# Reading a nanobody interface with a Serratia DUF1493 protein

The starting design is a nanobody (VHH) of 113 residues, modelled against a DUF1493 family protein from Serratia.

Target sequence: MDDIDNAVFKLIQEHSPYGDKRPITKETDFRSDLRMIWEDVNDMMGEYFEKFHIEPGEYELVTYFPKQQPLRPILHLFGVAKAEPPPKLTAGMLVESAKAGRWLY

Starting design: QVQLVESGGGLVQPGRSLRLSCAASGYGRRIYYMAWYRQAPGKQRELVASIFSDGRTNYADSVKGRFTISRDNGKNTVYLQMNSLKPEDTAVYYCNVGWGGYWGQGTQVTVSS

Folding the sequences together gives this model.
């Protein structure tokens, strides 16, 4: 059991609305598995980057948690369609980036 | 409800200095990370400098040694001291909170003879 893994999971658990009732795995998705909203994830990620001294790089929370769906259906210029579902943000991604000292995704 | 108000931009000669400010209001939570980005005509927006609430900073290579970011946590205000300005620093400078979640309207910095 890796010390970094445990420390990151502990931080996630501290922010989880389910506490100990839903164990954290590397596959845990903050939106679907923990039902976290933008503001909660933003707080957790802020503490995460600060506590583990991680360079955020190109990290943007809106990539994973868009604040609102723009009205794009009238953009009929070729190649523009409805926004795809946002990519997952998972505990594994946090663990790997903490080990690297920089955001990897 | 969240507002980011930038100030301090202007027209200056090369080699001179400017100090930008950005006050954040209405956020309601701890602001762990504040940043300055800039966008020149025809270019993509780029990170200039960032600062964590514990004071840790990061700078783009193009501004290291010339720019200094600082913040006042009690005022939720971030500053960018820009020394030894060059024409290539000409851009609109944007304040950012929440890793892309909230942006100011920008302040123009023009460095020209």
């Amino acid at each position: 059991m890796d010390d970094i893994d445990n420390a990151v999971f502990k931080l996630i658990q501290e922010h989880s609305p389910y506490g100990d009732k839903r164990p954290i795995t590397k596959e845990t998705d903050f939106r679907s598995d923990l039902r976290m909203i933008w503001e909660d994830v933003n707080d957790m990620m802020g503490e995460y980057f600060e506590k583990f001294h991680i360079e955020p790089g190109e990290y943007e929370l809106v990539t994973y948690f868009p604040k609102q769906q723009p009205l794009r259906p009238i953009l009929h210029l070729f190649g523009v369609a409805k926004a795809e579902p946002p990519p997952k943000l998972t505990a594994g991604m946090l663990v790997e980036s903490a080990k690297a000292g920089r955001w990897l995704y | 409800q969240v507002q980011l108000v930038e100030s301090g931009g202007g027209l200056v000669q090369p080699g001179r200095s400017l100090r930008l400010s950005c006050a954040a209001s209405g956020y309601g939570r701890r602001i762990y990370y504040m940043a300055w980005y800039r966008q020149a005509p025809g270019k993509q927006r780029e990170l200039v400098a960032s600062i964590f609430s514990d004071g840790r900073t990061n700078y783009a290579d193009s501004v290291k040694g010339r720019f200094t970011i600082s913040r006042d946590n009690g005022k939720n205000t971030v500053y960018l001291q820009m020394n030894s300005l060059k024409p290539e620093d000409t851009a609109v400078y944007y304040c950012n909170v929440g890793w892309g979640g909230y942006w100011g309207q920008g302040t123009q910095v023009t460095v020209s003879s």

Numbering runs sequentially along each chain and follows no antibody scheme. Every structure here is computed, and each change in binding reflects how a model judges the interface, with nothing measured.

The binder's three loops sit across an acidic helix of the target and the stretch that follows it. In CDR1, Y27, R29, R30 and Y32 line the helix from target E39 to E50. In CDR2, F52, S53, D54 and R56 gather at its end, around target F49, E50 and H53. In CDR3, W99 lies among target G46, F49, P56 and Y59, while binder Y102 meets target W38 and K67.

Each variant is made from the best design so far, called the parent, and is compared with it.

## CDR1 and CDR2 along the acidic helix

What happens when Y33L exchanges an aromatic ring in CDR1 for leucine?

Prediction: The variant ranks about level with the parent, which stays in place. Binder Y33 only grazes target P56, and leucine finds no lasting contact, so in this setting there seems to be little to lose or gain.

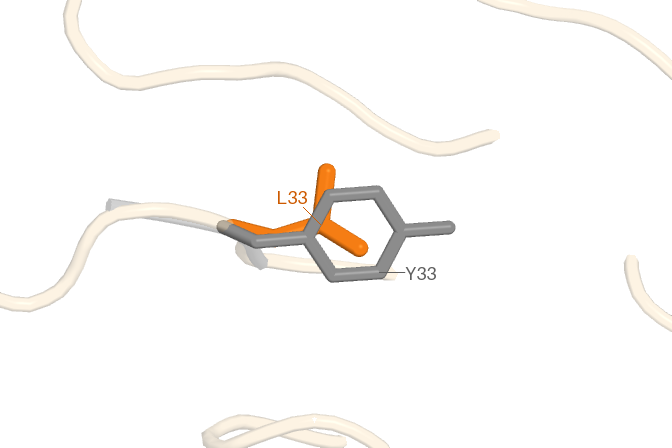
Y33L, with the old binder overlaid on the new pose, the old side chain gray and the new one orange; target residues, blue in other close-ups, are too distant to appear. Here and below, any dashes link polar atoms that lie close in one sampled model; the text counts only contacts that most of the models share.

How does the design respond to R56S, which puts a small polar residue in CDR2?

Prediction: It ranks lower. Binder R56 lies against target H53 and hydrogen-bonds to the backbone of target F49 and H53. Serine holds none of this, and the pose shifts, separating binder R29 from target D40 and binder F52 from target P56. The long arginine probably helps seat the whole nanobody.

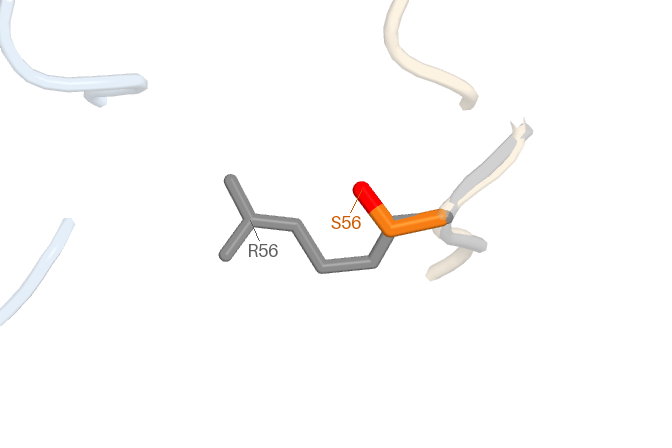
R56S, with the old binder overlaid on the new pose and no target residue near enough to draw.

What about R56I, a branched hydrophobic residue at the same place?

Prediction: This replacement is expected to impair binding. Isoleucine still rests on target H53, but its side chain cannot donate hydrogen bonds. The binder shifts, its Y33 and S50 bonding to target E55 while its R29 and F52 give up contacts. Together with serine, this suggests that the site needs polar reach as well as packing.

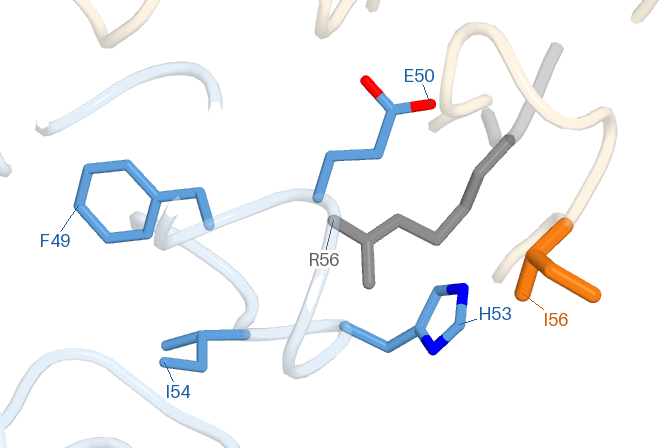
R56I beside target F49, E50, H53 and I54.

In CDR1, what follows when R29L trades a positive side chain for a nonpolar one?

Prediction: The variant falls below the parent. Binder R29 forms salt bridges with target D40 and D43, lies along target E39 and D43, and hydrogen-bonds to the E39 backbone. Leucine merely brushes target N42, and has no charge to offer this acidic patch.

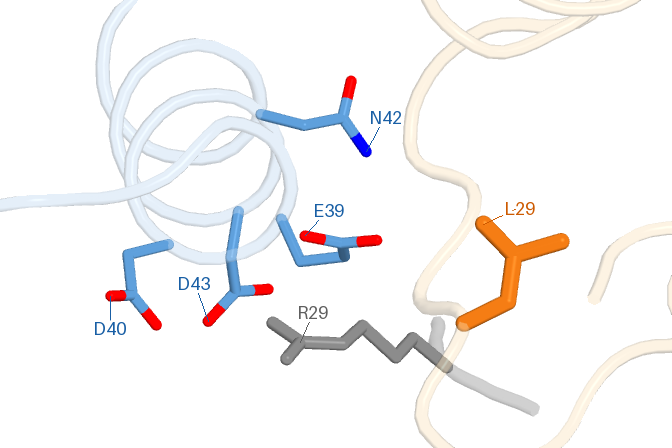
R29L with target E39, D40, N42 and D43.

And if R29G removes that side chain altogether?

Prediction: Binding is predicted to weaken. Glycine makes no stable contact with the acidic patch. Since both a bulky neutral residue and the smallest one rank lower, the likely cause is the missing charge and hydrogen bonding of arginine.

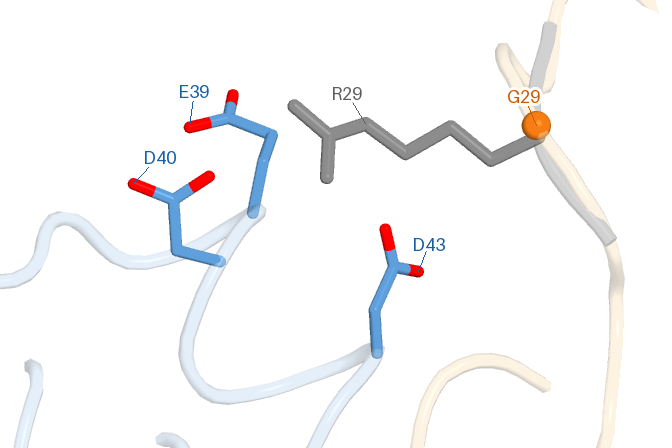
R29G with target E39, D40 and D43.

Nearby in CDR1, how does the shorter side chain of Y27V fare?

Prediction: It ranks lower than the parent. Binder Y27 hydrogen-bonds to target N42, whereas valine, short and without a hydroxyl, has no steady partner. Across the interface, binder R56 also loses its bond to the backbone of target H53.

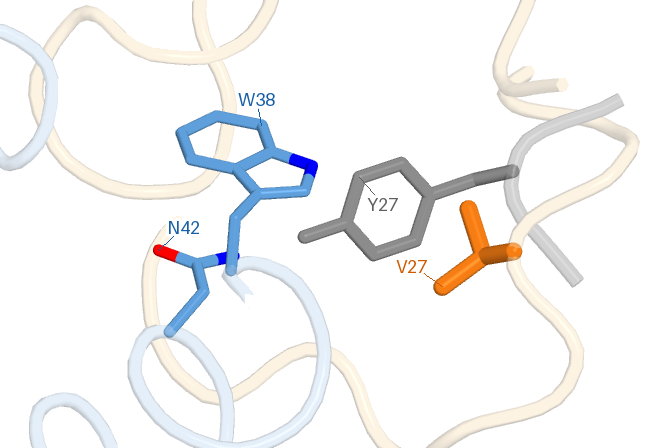
Y27V near target W38 and N42.

What does D54Y do, swapping an acid in CDR2 for a large neutral ring?

Prediction: The variant ranks far lower. Binder D54 rests against target E50 and hydrogen-bonds to it through its own backbone, although their negative charges sit close together. Removing that repulsion might look helpful, but the tyrosine variant cannot be placed reliably on the target, so its contacts offer no explanation.

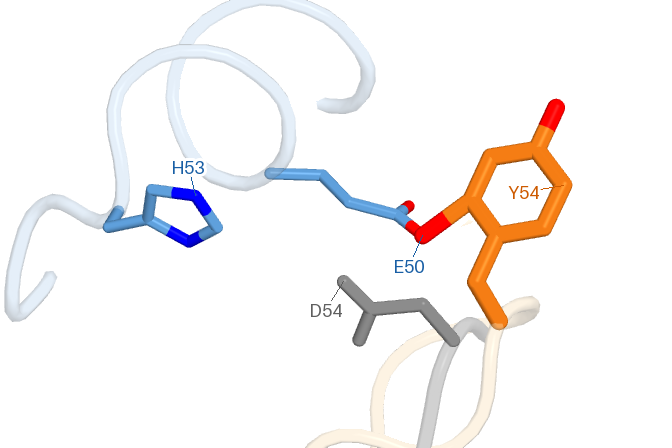
D54Y with target E50 and H53.

## CDR3 beside the target's W38

What comes of adding a methyl group to CDR3 with G101A?

Prediction: G101A is predicted to improve binding, and this variant becomes the parent. Glycine only skims target W38, V62 and K67, while alanine settles against the W38 ring. The methyl probably adds useful hydrophobic contact, and it may also make the loop less flexible.

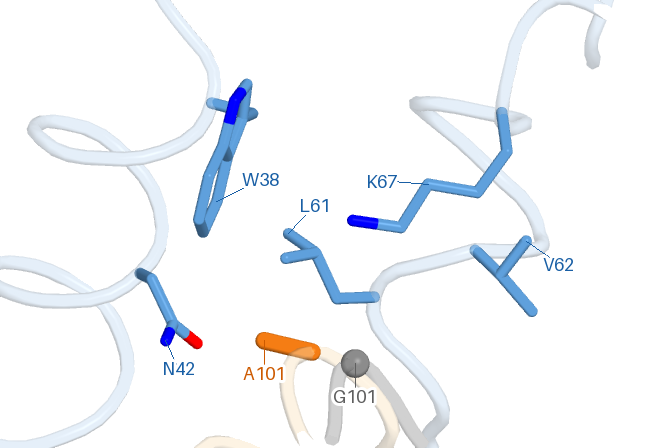
G101A among target W38, N42, L61, V62 and K67.

## The charged positions of CDR2 and CDR1

With A101 now in the binder, how does D54Y fare in CDR2?

Prediction: It drops far below the new parent. Tyrosine still lies against target E50, but the backbone hydrogen bond to that residue is gone, while binder R56 gains one to the backbone of target I54. So modest an exchange hardly explains the size of the drop, though both results with tyrosine suggest that a large ring fits poorly here.

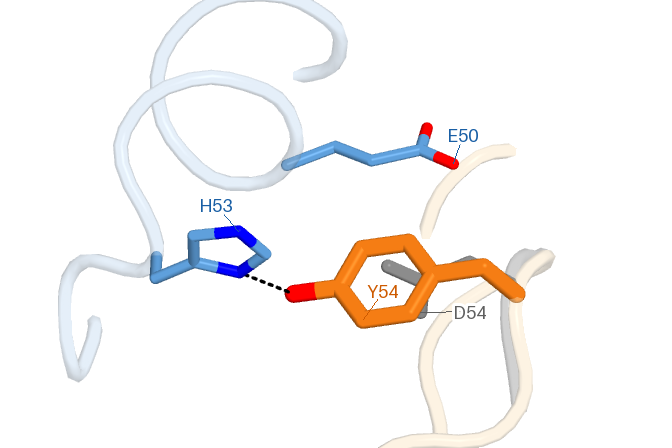
D54Y beside target E50 and H53.

How does R29L in CDR1 behave in this same parent?

Prediction: Modelled binding is greatly impaired. In place of arginine's salt bridges, leucine offers only glancing contact with target E39 and N42. Binder Y27 also loses its hydrogen bond to target N42, and binder R30 its salt bridge to target E50. Arginine at position 29 may therefore help hold the rest of CDR1 in position.

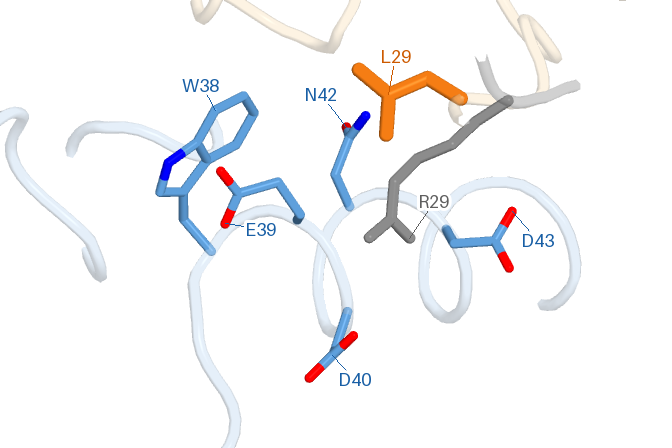
R29L with target W38, E39, D40, N42 and D43.

What is the effect of D54S+A101G, which puts serine in CDR2 and returns glycine to CDR3?

Prediction: The pair ranks lower, so the parent keeps D54 and A101. Binder S54 hydrogen-bonds to target E50, but binder R30 loses its salt bridge there and binder S53 its hydrogen bond. Glycine meanwhile gives up the packing against target W38. Undoing the earlier gain could account for the result, which leaves the effect of serine alone unsettled.

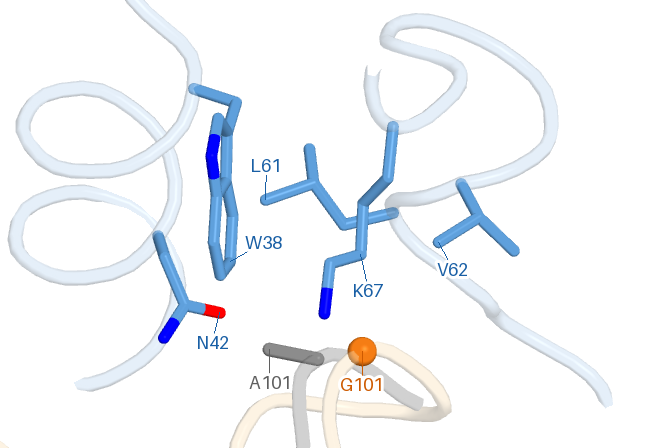
The A101G replacement with target W38, N42, L61, V62 and K67.

## The loops around the target's F49 and P56

What happens when W99F gives CDR3 a smaller aromatic ring?

Prediction: The variant ranks higher and takes over as parent, carrying W99F+G101A. Like tryptophan, phenylalanine nestles against target G46, F49 and Y59 and keeps the main-chain hydrogen bond with target L61. It also reaches target P56, a contact that tryptophan makes in the starting design but lacks in the G101A parent.

The smaller ring may simply fit this largely hydrophobic surface better. Its neighbours adjust too: binder Y32 now meets target E50, binder R56 bonds to the backbone of target I54, and binder D54 loses its backbone bond to target E50.

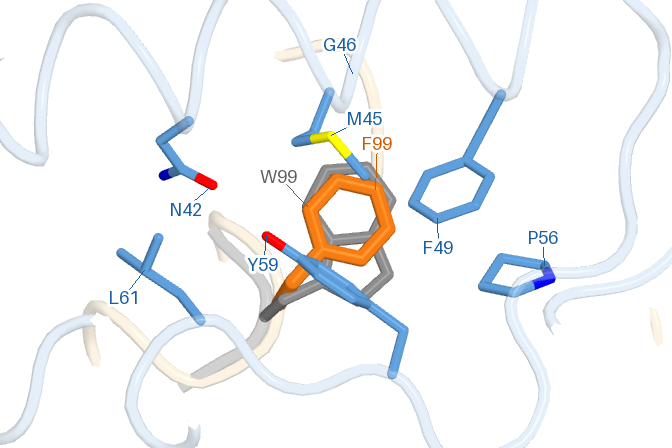
W99F among target N42, M45, G46, F49, P56, Y59 and L61.

In CDR2, what difference does the added hydroxyl of F52Y make?

Prediction: Computed binding falls sharply. Binder F52 sits against target F49, E50 and P56. Tyrosine loses the P56 contact, and binder R56 lets go of the backbone of target H53. The hydroxyl may lack room or a polar partner, though the contacts alone do not account for so large an effect.

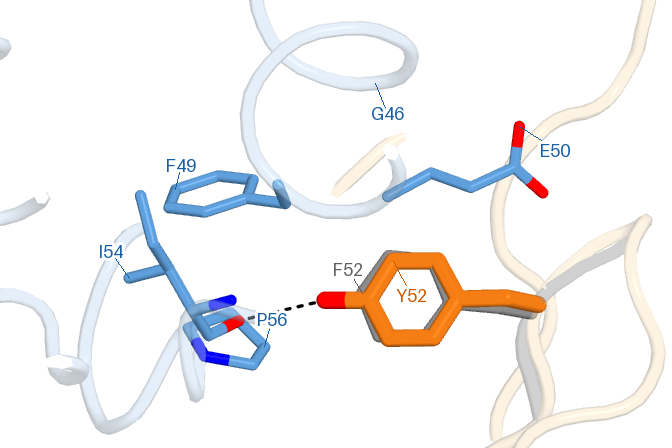
F52Y with target G46, F49, E50, I54 and P56.

What if G100F places a ring on a CDR3 position that has no side chain?

Prediction: This variant ranks far lower. Binder G100 only just reaches target V62. Phenylalanine instead leans on target E60, an acidic partner for a nonpolar ring, and the adjacent binder F99 loses its main-chain bond with target L61. Added bulk, or the loss of glycine's flexibility, probably changes how the loop lies.

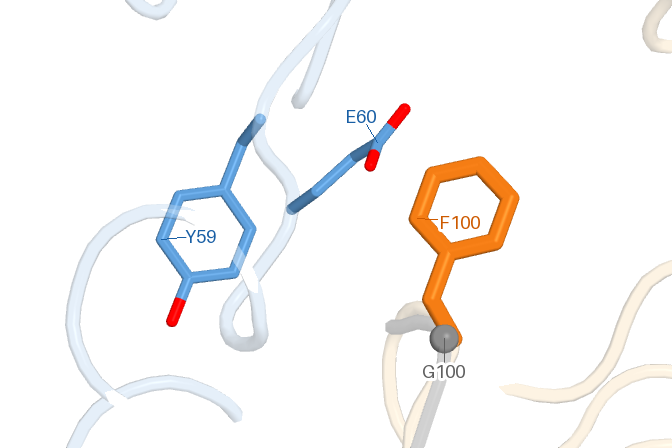
G100F beside target Y59 and E60.

Back in CDR2, how does F52A fare, with the ring cut down to a methyl group?

Prediction: F52A is predicted to impair binding. Alanine keeps no regular contact with target F49, E50 or P56, and binder Y33, which rests on target P56 in this parent, comes away too. Binder D54 regains its backbone bond to target E50, but that apparently cannot make up for the lost packing.

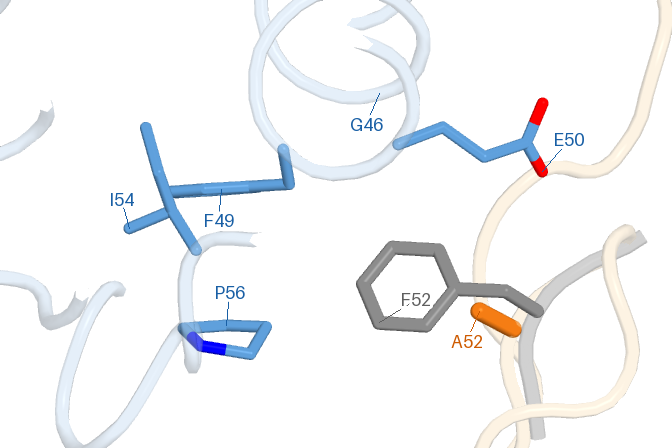
F52A with target G46, F49, E50, I54 and P56.

What results from Y33L+G100M, pairing leucine in CDR1 with methionine in CDR3?

Prediction: The combination ranks below the parent. Leucine gives up tyrosine's contact with target P56. Methionine reaches target W38, but binder Y102 leaves that ring and binder F99 leaves target G46. A side chain at position 100 again seems to disturb its neighbours. Still, the cost cannot be assigned to either replacement, since the earlier neutral result for Y33L comes from a parent where that tyrosine hardly meets the target.

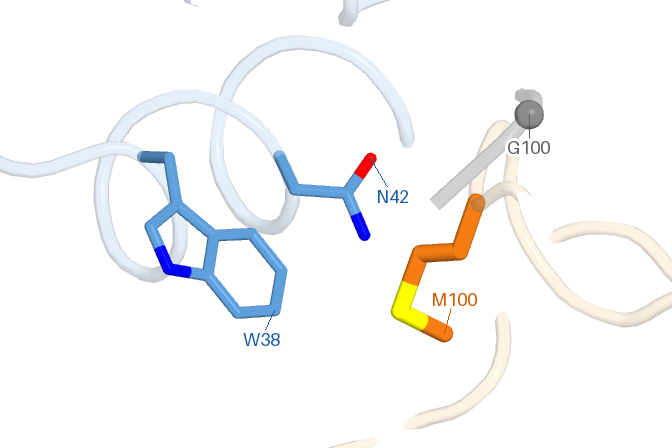
The G100M replacement near target W38 and N42.

How does R30K+F52M compare, with lysine in CDR1 and a flexible hydrophobic chain in CDR2?

Prediction: Together they are predicted to improve binding, and both are carried forward. Binder R30 forms a salt bridge with target E50, whereas lysine only brushes target D43 and E50. Methionine keeps phenylalanine's contact with target E50 but not with F49 or P56. Elsewhere, binder Y32 gains packing on target D43, and binder D54 recovers its backbone bond to target E50.

Both replaced positions lose contacts, so the gain has no clear structural explanation. The loops may settle more comfortably, but neither replacement is tested alone and neither can take the credit.

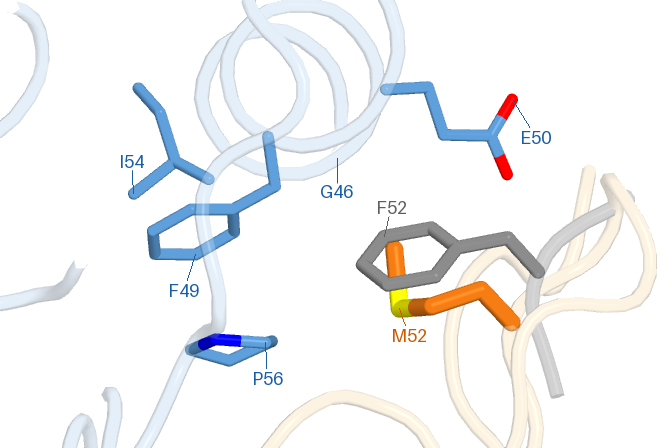
The F52M replacement with target G46, F49, E50, I54 and P56.

## The interface as a whole

The best design overall is R30K+F52M+W99F+G101A. It ranks far higher than the starting design, and its interface is predicted with confidence.

Final design: QVQLVESGGGLVQPGRSLRLSCAASGYGRKIYYMAWYRQAPGKQRELVASIMSDGRTNYADSVKGRFTISRDNGKNTVYLQMNSLKPEDTAVYYCNVGFGAYWGQGTQVTVSS

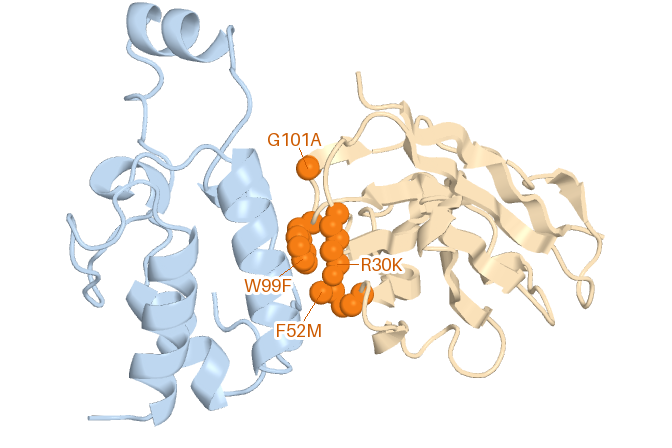
The whole final complex, with the target pale blue, the binder pale orange and the side chains that differ from the start as orange spheres.

Along the target's acidic helix, the predictions favor long side chains with polar tips. Binder R29 supplies positive charge to target D40 and D43, binder Y27 reaches target N42, and binder R56 bonds to the target backbone where the helix ends. Every shorter or nonpolar replacement tried at these positions ranks lower. Binder Y32, S53 and D54 surround target E50, and aspartate at 54 is strongly preferred to tyrosine despite the like charge.

In CDR3, the predictions favor compact hydrophobic packing: phenylalanine at binder position 99 against target G46, F49, P56 and Y59, with its main chain bonded to target L61, and alanine at 101 against target W38. Between them, glycine remains the best choice tried. Binder position 52 appears to want a sizeable nonpolar side chain, either phenylalanine or, alongside K30, methionine.

The changes to avoid, on these predictions, are stripping the binder's polar anchors at 27, 29 and 56, adding bulk at 54 or 100, and giving position 52 either a hydroxyl-bearing ring or too little side chain to reach the target.